Researcher: The surface this nanobody covers, on a DUF5655 domain-containing protein from Rhodococcus, is a patch of strands and loops rich in arginine.

The target sequence is: MSAAIDEYLAGKDPDATERLLQFRDLVLACGEVDERVHRTEIAWARARVFAAAFIYSSRLEIALDLRRRVHHPQLREAFPTTKTVITHRLTITSGDQLDDTLAALLAEAYDTVGPGTRTR

The starting nanobody is: QVQLQESGGGLVQAGDSLRLSCTTSGSTFIIDENGWFRQAPGEEREFGASIDSDGKIDYADSVKGRFTISRDNAKNTVYLQMNSLKAEDTAVYYCAALITILNEDGFERQYWGQGTQVTVSS

A model of the two together, with the target as the first chain:
Amino acid sequence: MSAAIDEYLAGKDPDATERLLQFRDLVLACGEVDERVHRTEIAWARARVFAAAFIYSSRLEIALDLRRRVHHPQLREAFPTTKTVITHRLTITSGDQLDDTLAALLAEAYDTVGPGTRTR
Amino acid sequence: QVQLQESGGGLVQAGDSLRLSCTTSGSTFIIDENGWFRQAPGEEREFGASIDSDGKIDYADSVKGRFTISRDNAKNTVYLQMNSLKAEDTAVYYCAALITILNEDGFERQYWGQGTQVTVSS
């Protein structure tokens, strides 16, 4: 685990930290990805950011970008960020919410948004 | 390290025009796409207009023919000229940009302004 992610996690809620590390494992399982730790969030990108997460209090908040609008029980909001990309924000409060359905959506984000706009 | 700042909102009468501006500042960057989005009270944010790095422009059907997006690359400023305003255009208008920051890892990321209120009274 990098020094940057350790610094982000310092002082954070233990349960939310566990959820973030579980989510991170799902993102890293998609393939080659760049992880960037900012003061207020962690973002994952190929050529373009396709997923992000942050801890607020005891909750894990995640974002994933798709080229379509999807439904999900944990969905808090969805909105377009470009003409073709929809950001989906989900609130995660337990490990069973980090499931195969979410992993499939992350893989879709990785494949369809992660490549960005400048190639192909 | 990158900030978008909208200006030009306000209260106007139906049929009036307004011009919104959005300036991008901060680190060395490339703007891959600029866009204007809006959110009316009680509704989800929706796409309004976009202009990409090649100059390709797209509009939502609800604003075609009335709104014009344009860009001044020298000033890193994007504009939204809003003509023939209707009460239905009342919303907070958000500037957005897909940006690559050159002094970082060079990946594309979406940035948002804080929004500017446009209110159209009948």

Numbering runs sequentially along each chain, without an antibody scheme. How do the two meet?

Modeller: The binder's CDR3 lies against the target's loops, with E108 hydrogen-bonded, backbone to backbone, to target A47 and V49. Binder framework residues F37, F47 and W112 cover the target stretch from F79 to K83. All structures and binding effects here are computed, and would need experiments to confirm them.

Researcher: Rate E33G as a change to binding.

Modeller: Most likely harmful, by the prediction. Binder E33, in CDR1, rests against target T82, and with glycine there is no reliable model of the complex. Losing that contact or loosening the loop could be responsible. The starting design remains the current lead.

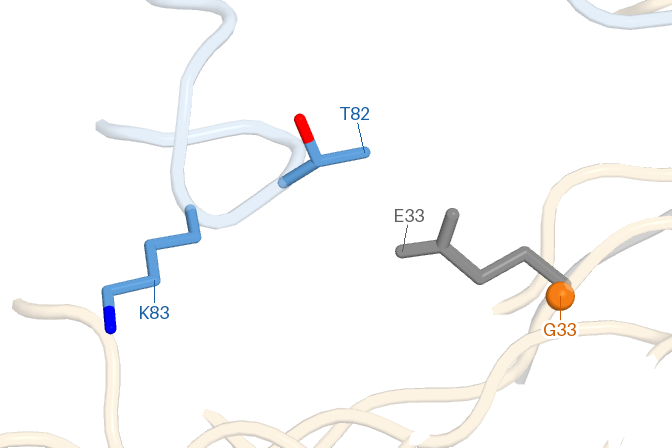
Binder mutation E33G beside target T82 and K83, with the old side chain gray, the new one orange and target residues blue. These views use one predicted model apiece and draw its polar contacts as dashes; the text goes by what most predictions agree on, which may be fewer bonds.

Researcher: Is L98S predicted to strengthen or weaken binding?

Modeller: It is predicted to weaken it, and is dropped. Binder L98, in CDR3, lies against target R48, whereas the serine design cannot be placed with confidence. Leucine may give the arginine's hydrocarbon stem a nonpolar surface that a small, polar serine cannot.

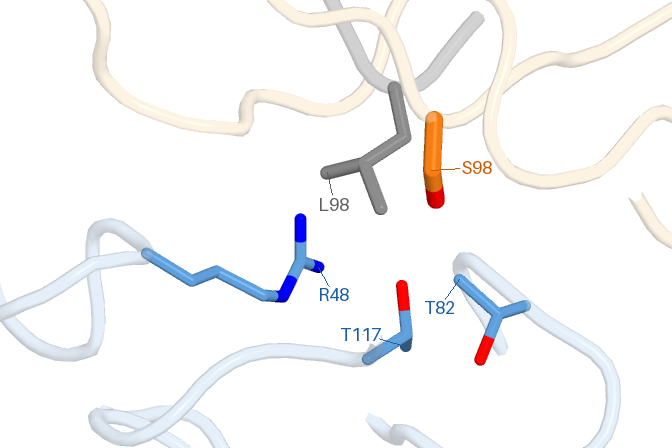
Binder mutation L98S with target R48, T82 and T117.

Researcher: Tell me what T100S does to affinity.

Modeller: It leaves predicted affinity about unchanged, so the current lead stays. Binder T100, in CDR3, touches and hydrogen-bonds to target R118. Serine, a methyl group smaller, holds no lasting contact, while binder F107 picks up target R46. Either that compensates or the threonine's contacts contribute little.

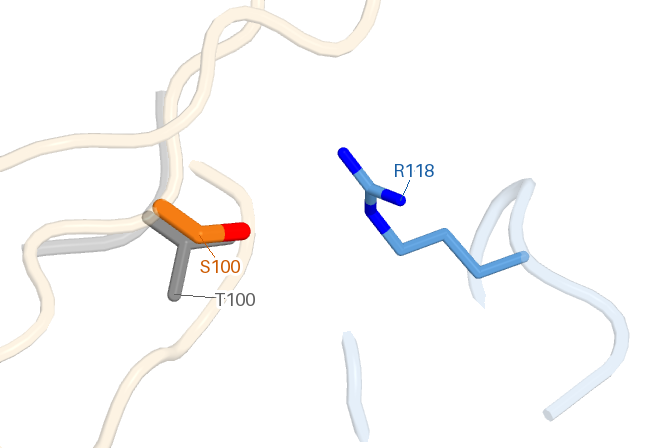
Binder mutation T100S with target R118.

Researcher: Would the R109S design bind less well than the current lead?

Modeller: No, it is expected to bind about as well. Binder R109, in CDR3, hydrogen-bonds to target H38, forms a salt bridge with E41 and leans on V49. Serine only grazes V49. Those polar contacts may earn little more than it costs to strip water from them. The mutation is not kept.

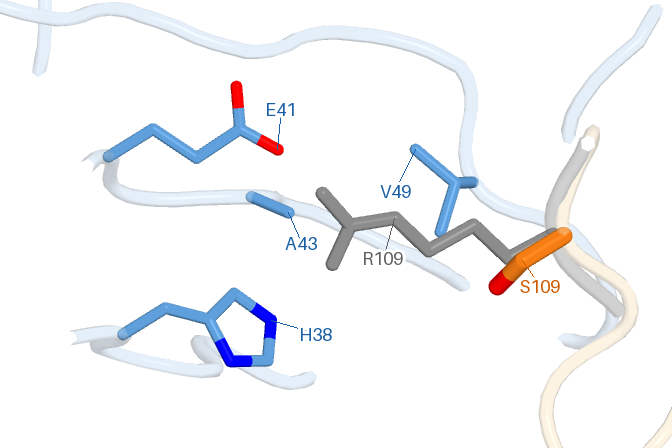
Binder mutation R109S with target H38, E41, A43 and V49.

Researcher: Compare the F107V design with the current lead: which binds more tightly?

Modeller: The F107V design, as modelled, and it becomes the current lead. Binder F107, in CDR3, sits against target R36, A45, A47 and V49. Valine keeps all but V49, and binder R109 now also presses against target H38. A compact, branched hydrophobic side chain may let the loop settle better than a ring does.

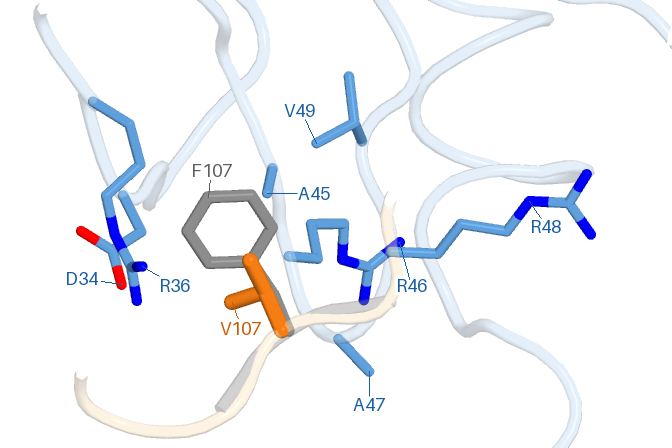
Binder mutation F107V with target residues including R36, A45, A47 and V49.

Researcher: Is G106N+E108Q predicted to improve on the current lead?

Modeller: Yes, it is an improvement, and both CDR3 mutations carry forward. The backbone of binder G106 hydrogen-bonds to target R118, while asparagine only brushes R118 and A47. Binder Q108 gives up glutamate's salt bridge with target R118, its bond to that residue's backbone and its packing against G116 and T117. It retains the backbone pairing, the hydrogen bonds to target T117 and the packing against R48 and R118. Binder V107 shifts from target A47 to R48.

A neutral amide may be easier to bury here than a charge, but neither mutation can be credited separately.

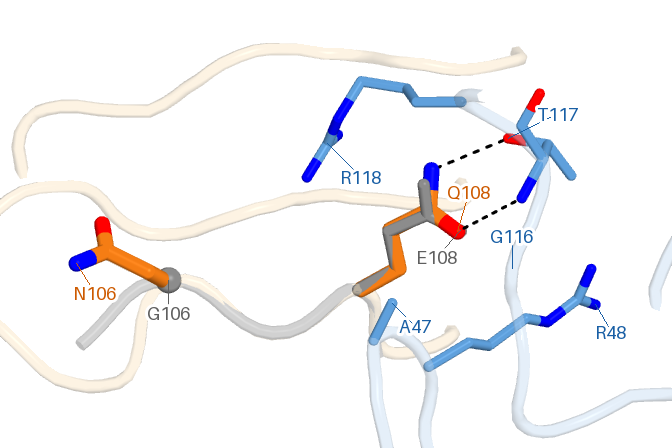
Binder mutations G106N+E108Q with target A47, R48, G116, T117 and R118.

Researcher: How would you rate D32S+D105N?

Modeller: Most likely harmful to modelled binding, so neither is kept. In CDR1, binder D32 has a salt bridge with target R118, whereas serine merely skims target T117 and T119. In CDR3, binder D105 rests on target R36, and asparagine adds hydrogen bonds to R36 and D34.

Elsewhere, binder E33 and Q108 gain contacts with target K83 and T117 respectively, but target R118 loses its hydrogen bond with binder T100 and its packing with Q108. The looser hold on R118 may outweigh the gains, though this pair does not separate the mutations.

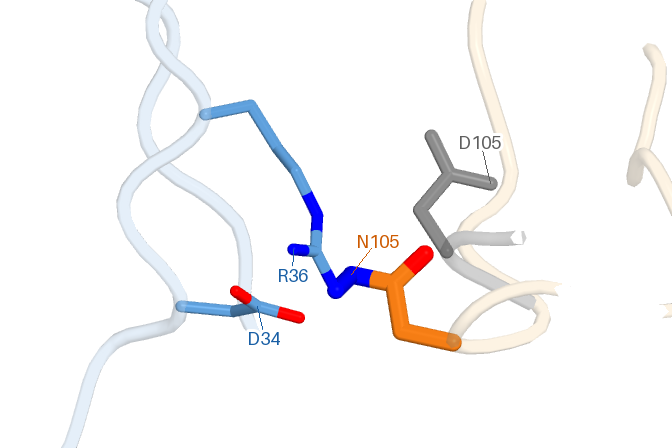
Binder mutation D105N with target D34 and R36.

Researcher: Should S50E+R109K strengthen or weaken binding?

Modeller: It is predicted to weaken it, and the current lead stands. Binder S50, in CDR2, hardly reaches target K83, while glutamate lies against it and hydrogen-bonds to its backbone. Lysine at binder position 109 keeps target V49 but loses H38 and E41. Binder V107 moves back from target R48 to A47, and binder E33 and W112 lose target T82 and F79 respectively. Since R109S is tolerated in the starting design, the new glutamate may be disturbing its neighbours, but that is an inference.

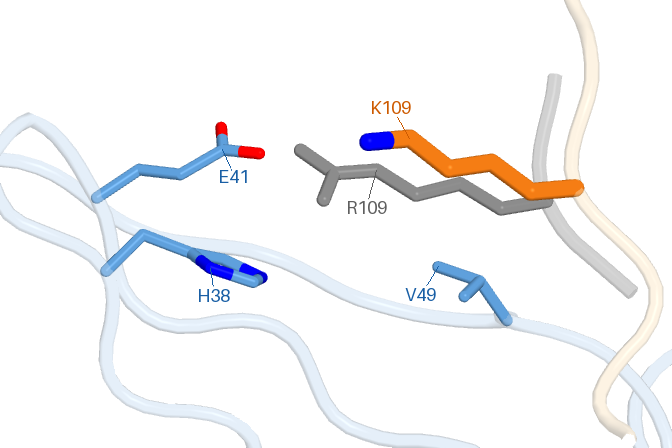
Binder mutation R109K with target H38, E41 and V49.

Researcher: What does Q108S do to affinity?

Modeller: It lowers predicted affinity sharply, so glutamine stays. Serine preserves the backbone pairing with target A47 and V49, but loses the packing against R48 and R118 and the hydrogen bonds to T117. Backbone pairing alone seems insufficient, and the side chain probably needs the reach that glutamine and glutamate share.

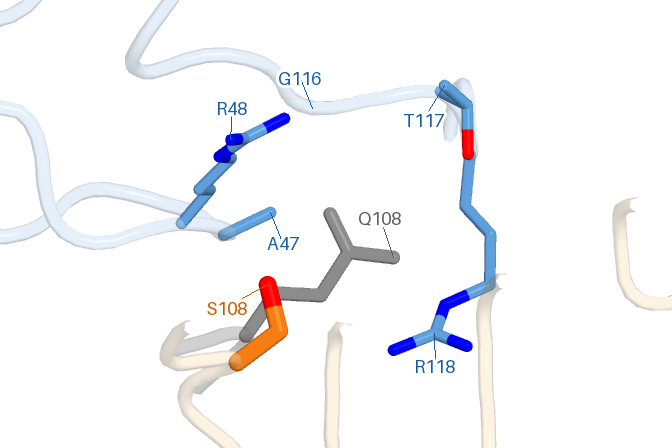
Binder mutation Q108S with target A47, R48, G116, T117 and R118.

Researcher: Would D105V+Q108Y bind less well than the current lead?

Modeller: Yes, far less well in the prediction, and both are dropped. Binder D105 touches target R36, and binder Q108 fits among target R48, T117 and R118. With valine and tyrosine, no dependable bound arrangement emerges. The ring may be too bulky for glutamine's place, although valine could share the blame.

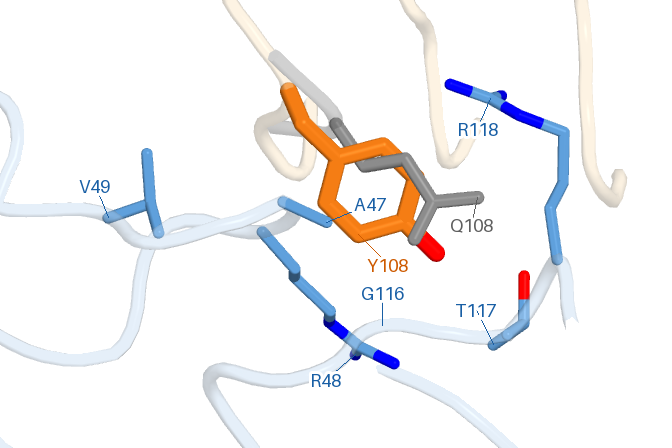
Binder mutation Q108Y, laid onto the earlier design's pose, with target A47, R48, V49, G116, T117 and R118.

Researcher: Which binds more tightly, the Q110T design or the current lead?

Modeller: The Q110T design, by a large predicted margin, and it becomes the current lead. Binder Q110, in CDR3, rests on target T81 and hydrogen-bonds to its backbone. Threonine keeps only the packing. Meanwhile binder E33 gains a hydrogen bond to the backbone of target K83, framework R45 meets target F79, and binder V107 gains packing against target R36. Binder R109 stops pressing on target H38. The shorter, branched side chain may let the surrounding interface seat better.

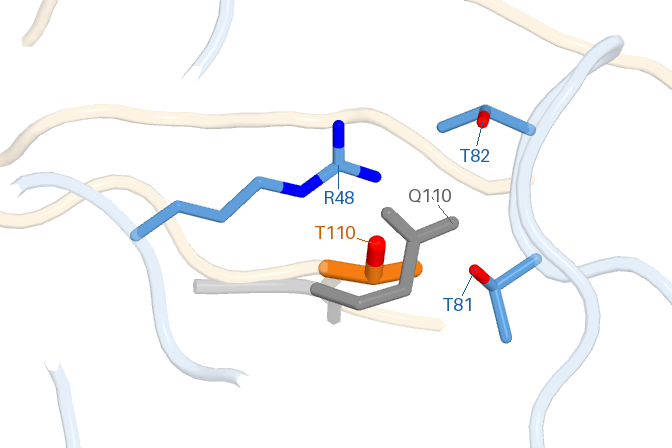
Binder mutation Q110T with target R48, T81 and T82.

Researcher: Is D105N alone predicted to be an improvement?

Modeller: No, it is roughly equal, and is not adopted. Binder D105 now forms a salt bridge with target R36 but lies near the like charge of target D34. Asparagine makes only glancing contact with either, and binder R109 loses its hydrogen bond to target H38. The lost attraction and relieved repulsion may cancel. This points toward D32S as the trouble in the earlier pair, though the background differs.

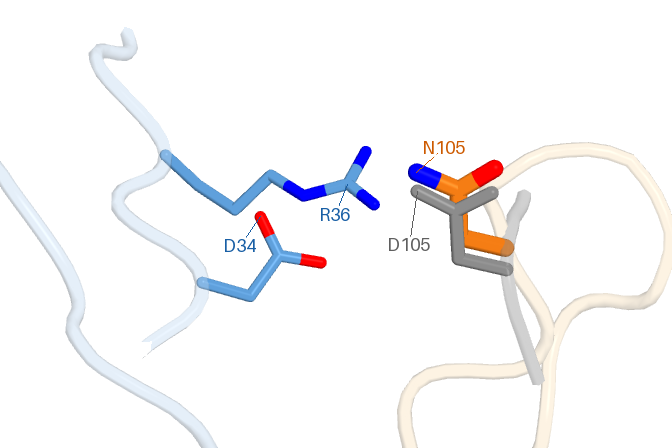
Binder mutation D105N with target D34 and R36.

Researcher: Rate D58R for its effect on binding.

Modeller: Probably harmful, as computed, so aspartate stays. Either side chain at this CDR2 position lies against target K83, so the contacts do not explain the result. Placing a positive charge beside lysine is a plausible cost.

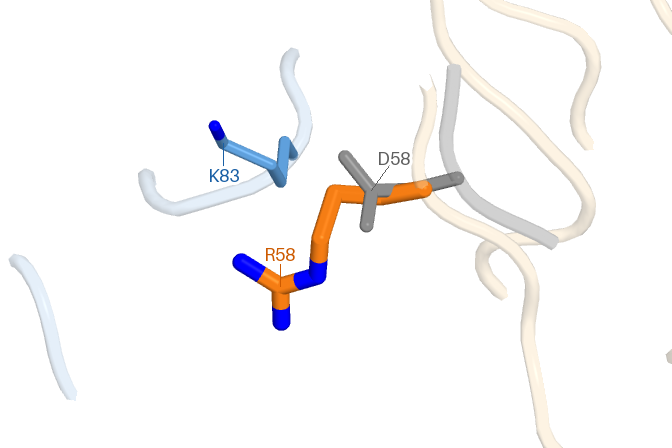
Binder mutation D58R with target K83.

Researcher: Is N106Y expected to strengthen or weaken binding?

Modeller: It is expected to weaken it, and is set aside. Tyrosine, like asparagine, scarcely reaches target A47 and R118, but binder V107 loses its packing against target R36. The ring may unsettle the loop while adding no useful contact.

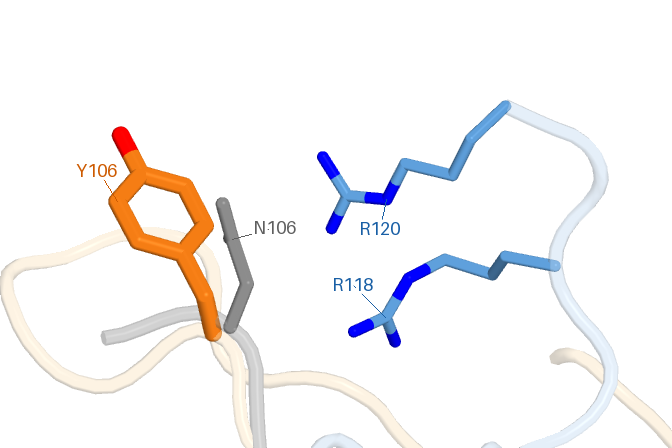
Binder mutation N106Y with target R118 and R120.

Researcher: Tell me how L98R affects affinity.

Modeller: It lowers computed affinity greatly, so leucine stays. Binder L98 lies against target R48, and the arginine design has no trustworthy placement on the target. Charge repulsion is a likely contributor. Together with L98S, this suggests a need for a nonpolar side chain here.

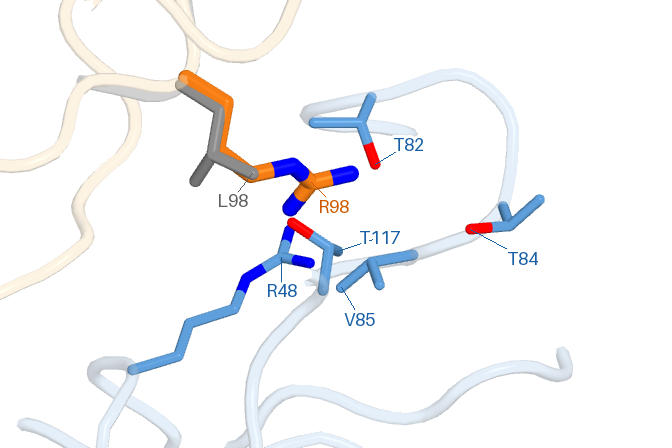
Binder mutation L98R, laid onto the earlier design's pose, with target R48, T82, T84, V85 and T117.

Researcher: Which design is best overall?

Modeller: The one carrying G106N+F107V+E108Q+Q110T. It is predicted to bind far better than the start, and its interface is modelled with confidence.

Its sequence is: QVQLQESGGGLVQAGDSLRLSCTTSGSTFIIDENGWFRQAPGEEREFGASIDSDGKIDYADSVKGRFTISRDNAKNTVYLQMNSLKAEDTAVYYCAALITILNEDNVQRTYWGQGTQVTVSS

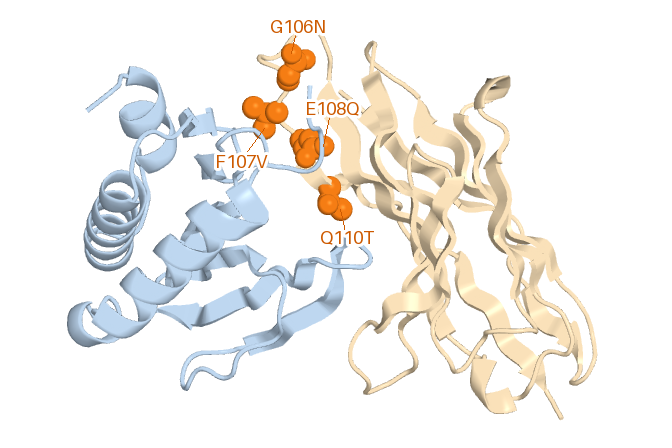
The whole final complex, with the target pale blue, the binder pale orange and the side chains that differ from the start as orange spheres.

Researcher: What does this target want from a binder?

Modeller: The predictions favor a CDR3 that pairs its backbone with target A47 and V49, with glutamine at binder position 108 reaching target R48, T117 and R118. Around it, they favor nonpolar leucine at binder position 98, compact valine at 107 and short, branched threonine at 110. Binder positions 100, 105 and 109 look more tolerant.

Outside CDR3, they support keeping binder E33 and D58 beside target T82 and K83, and probably binder D32 against target R118. The framework aromatics cover target F79 to K83, though no mutation tests them.

The predictions argue against cutting back binder positions 33, 98 or 108, against positive charges facing target R48 or K83, and against large rings at binder positions 106, 107 and possibly 108. On this surface, fit appears to matter more than adding hydrogen bonds or salt bridges.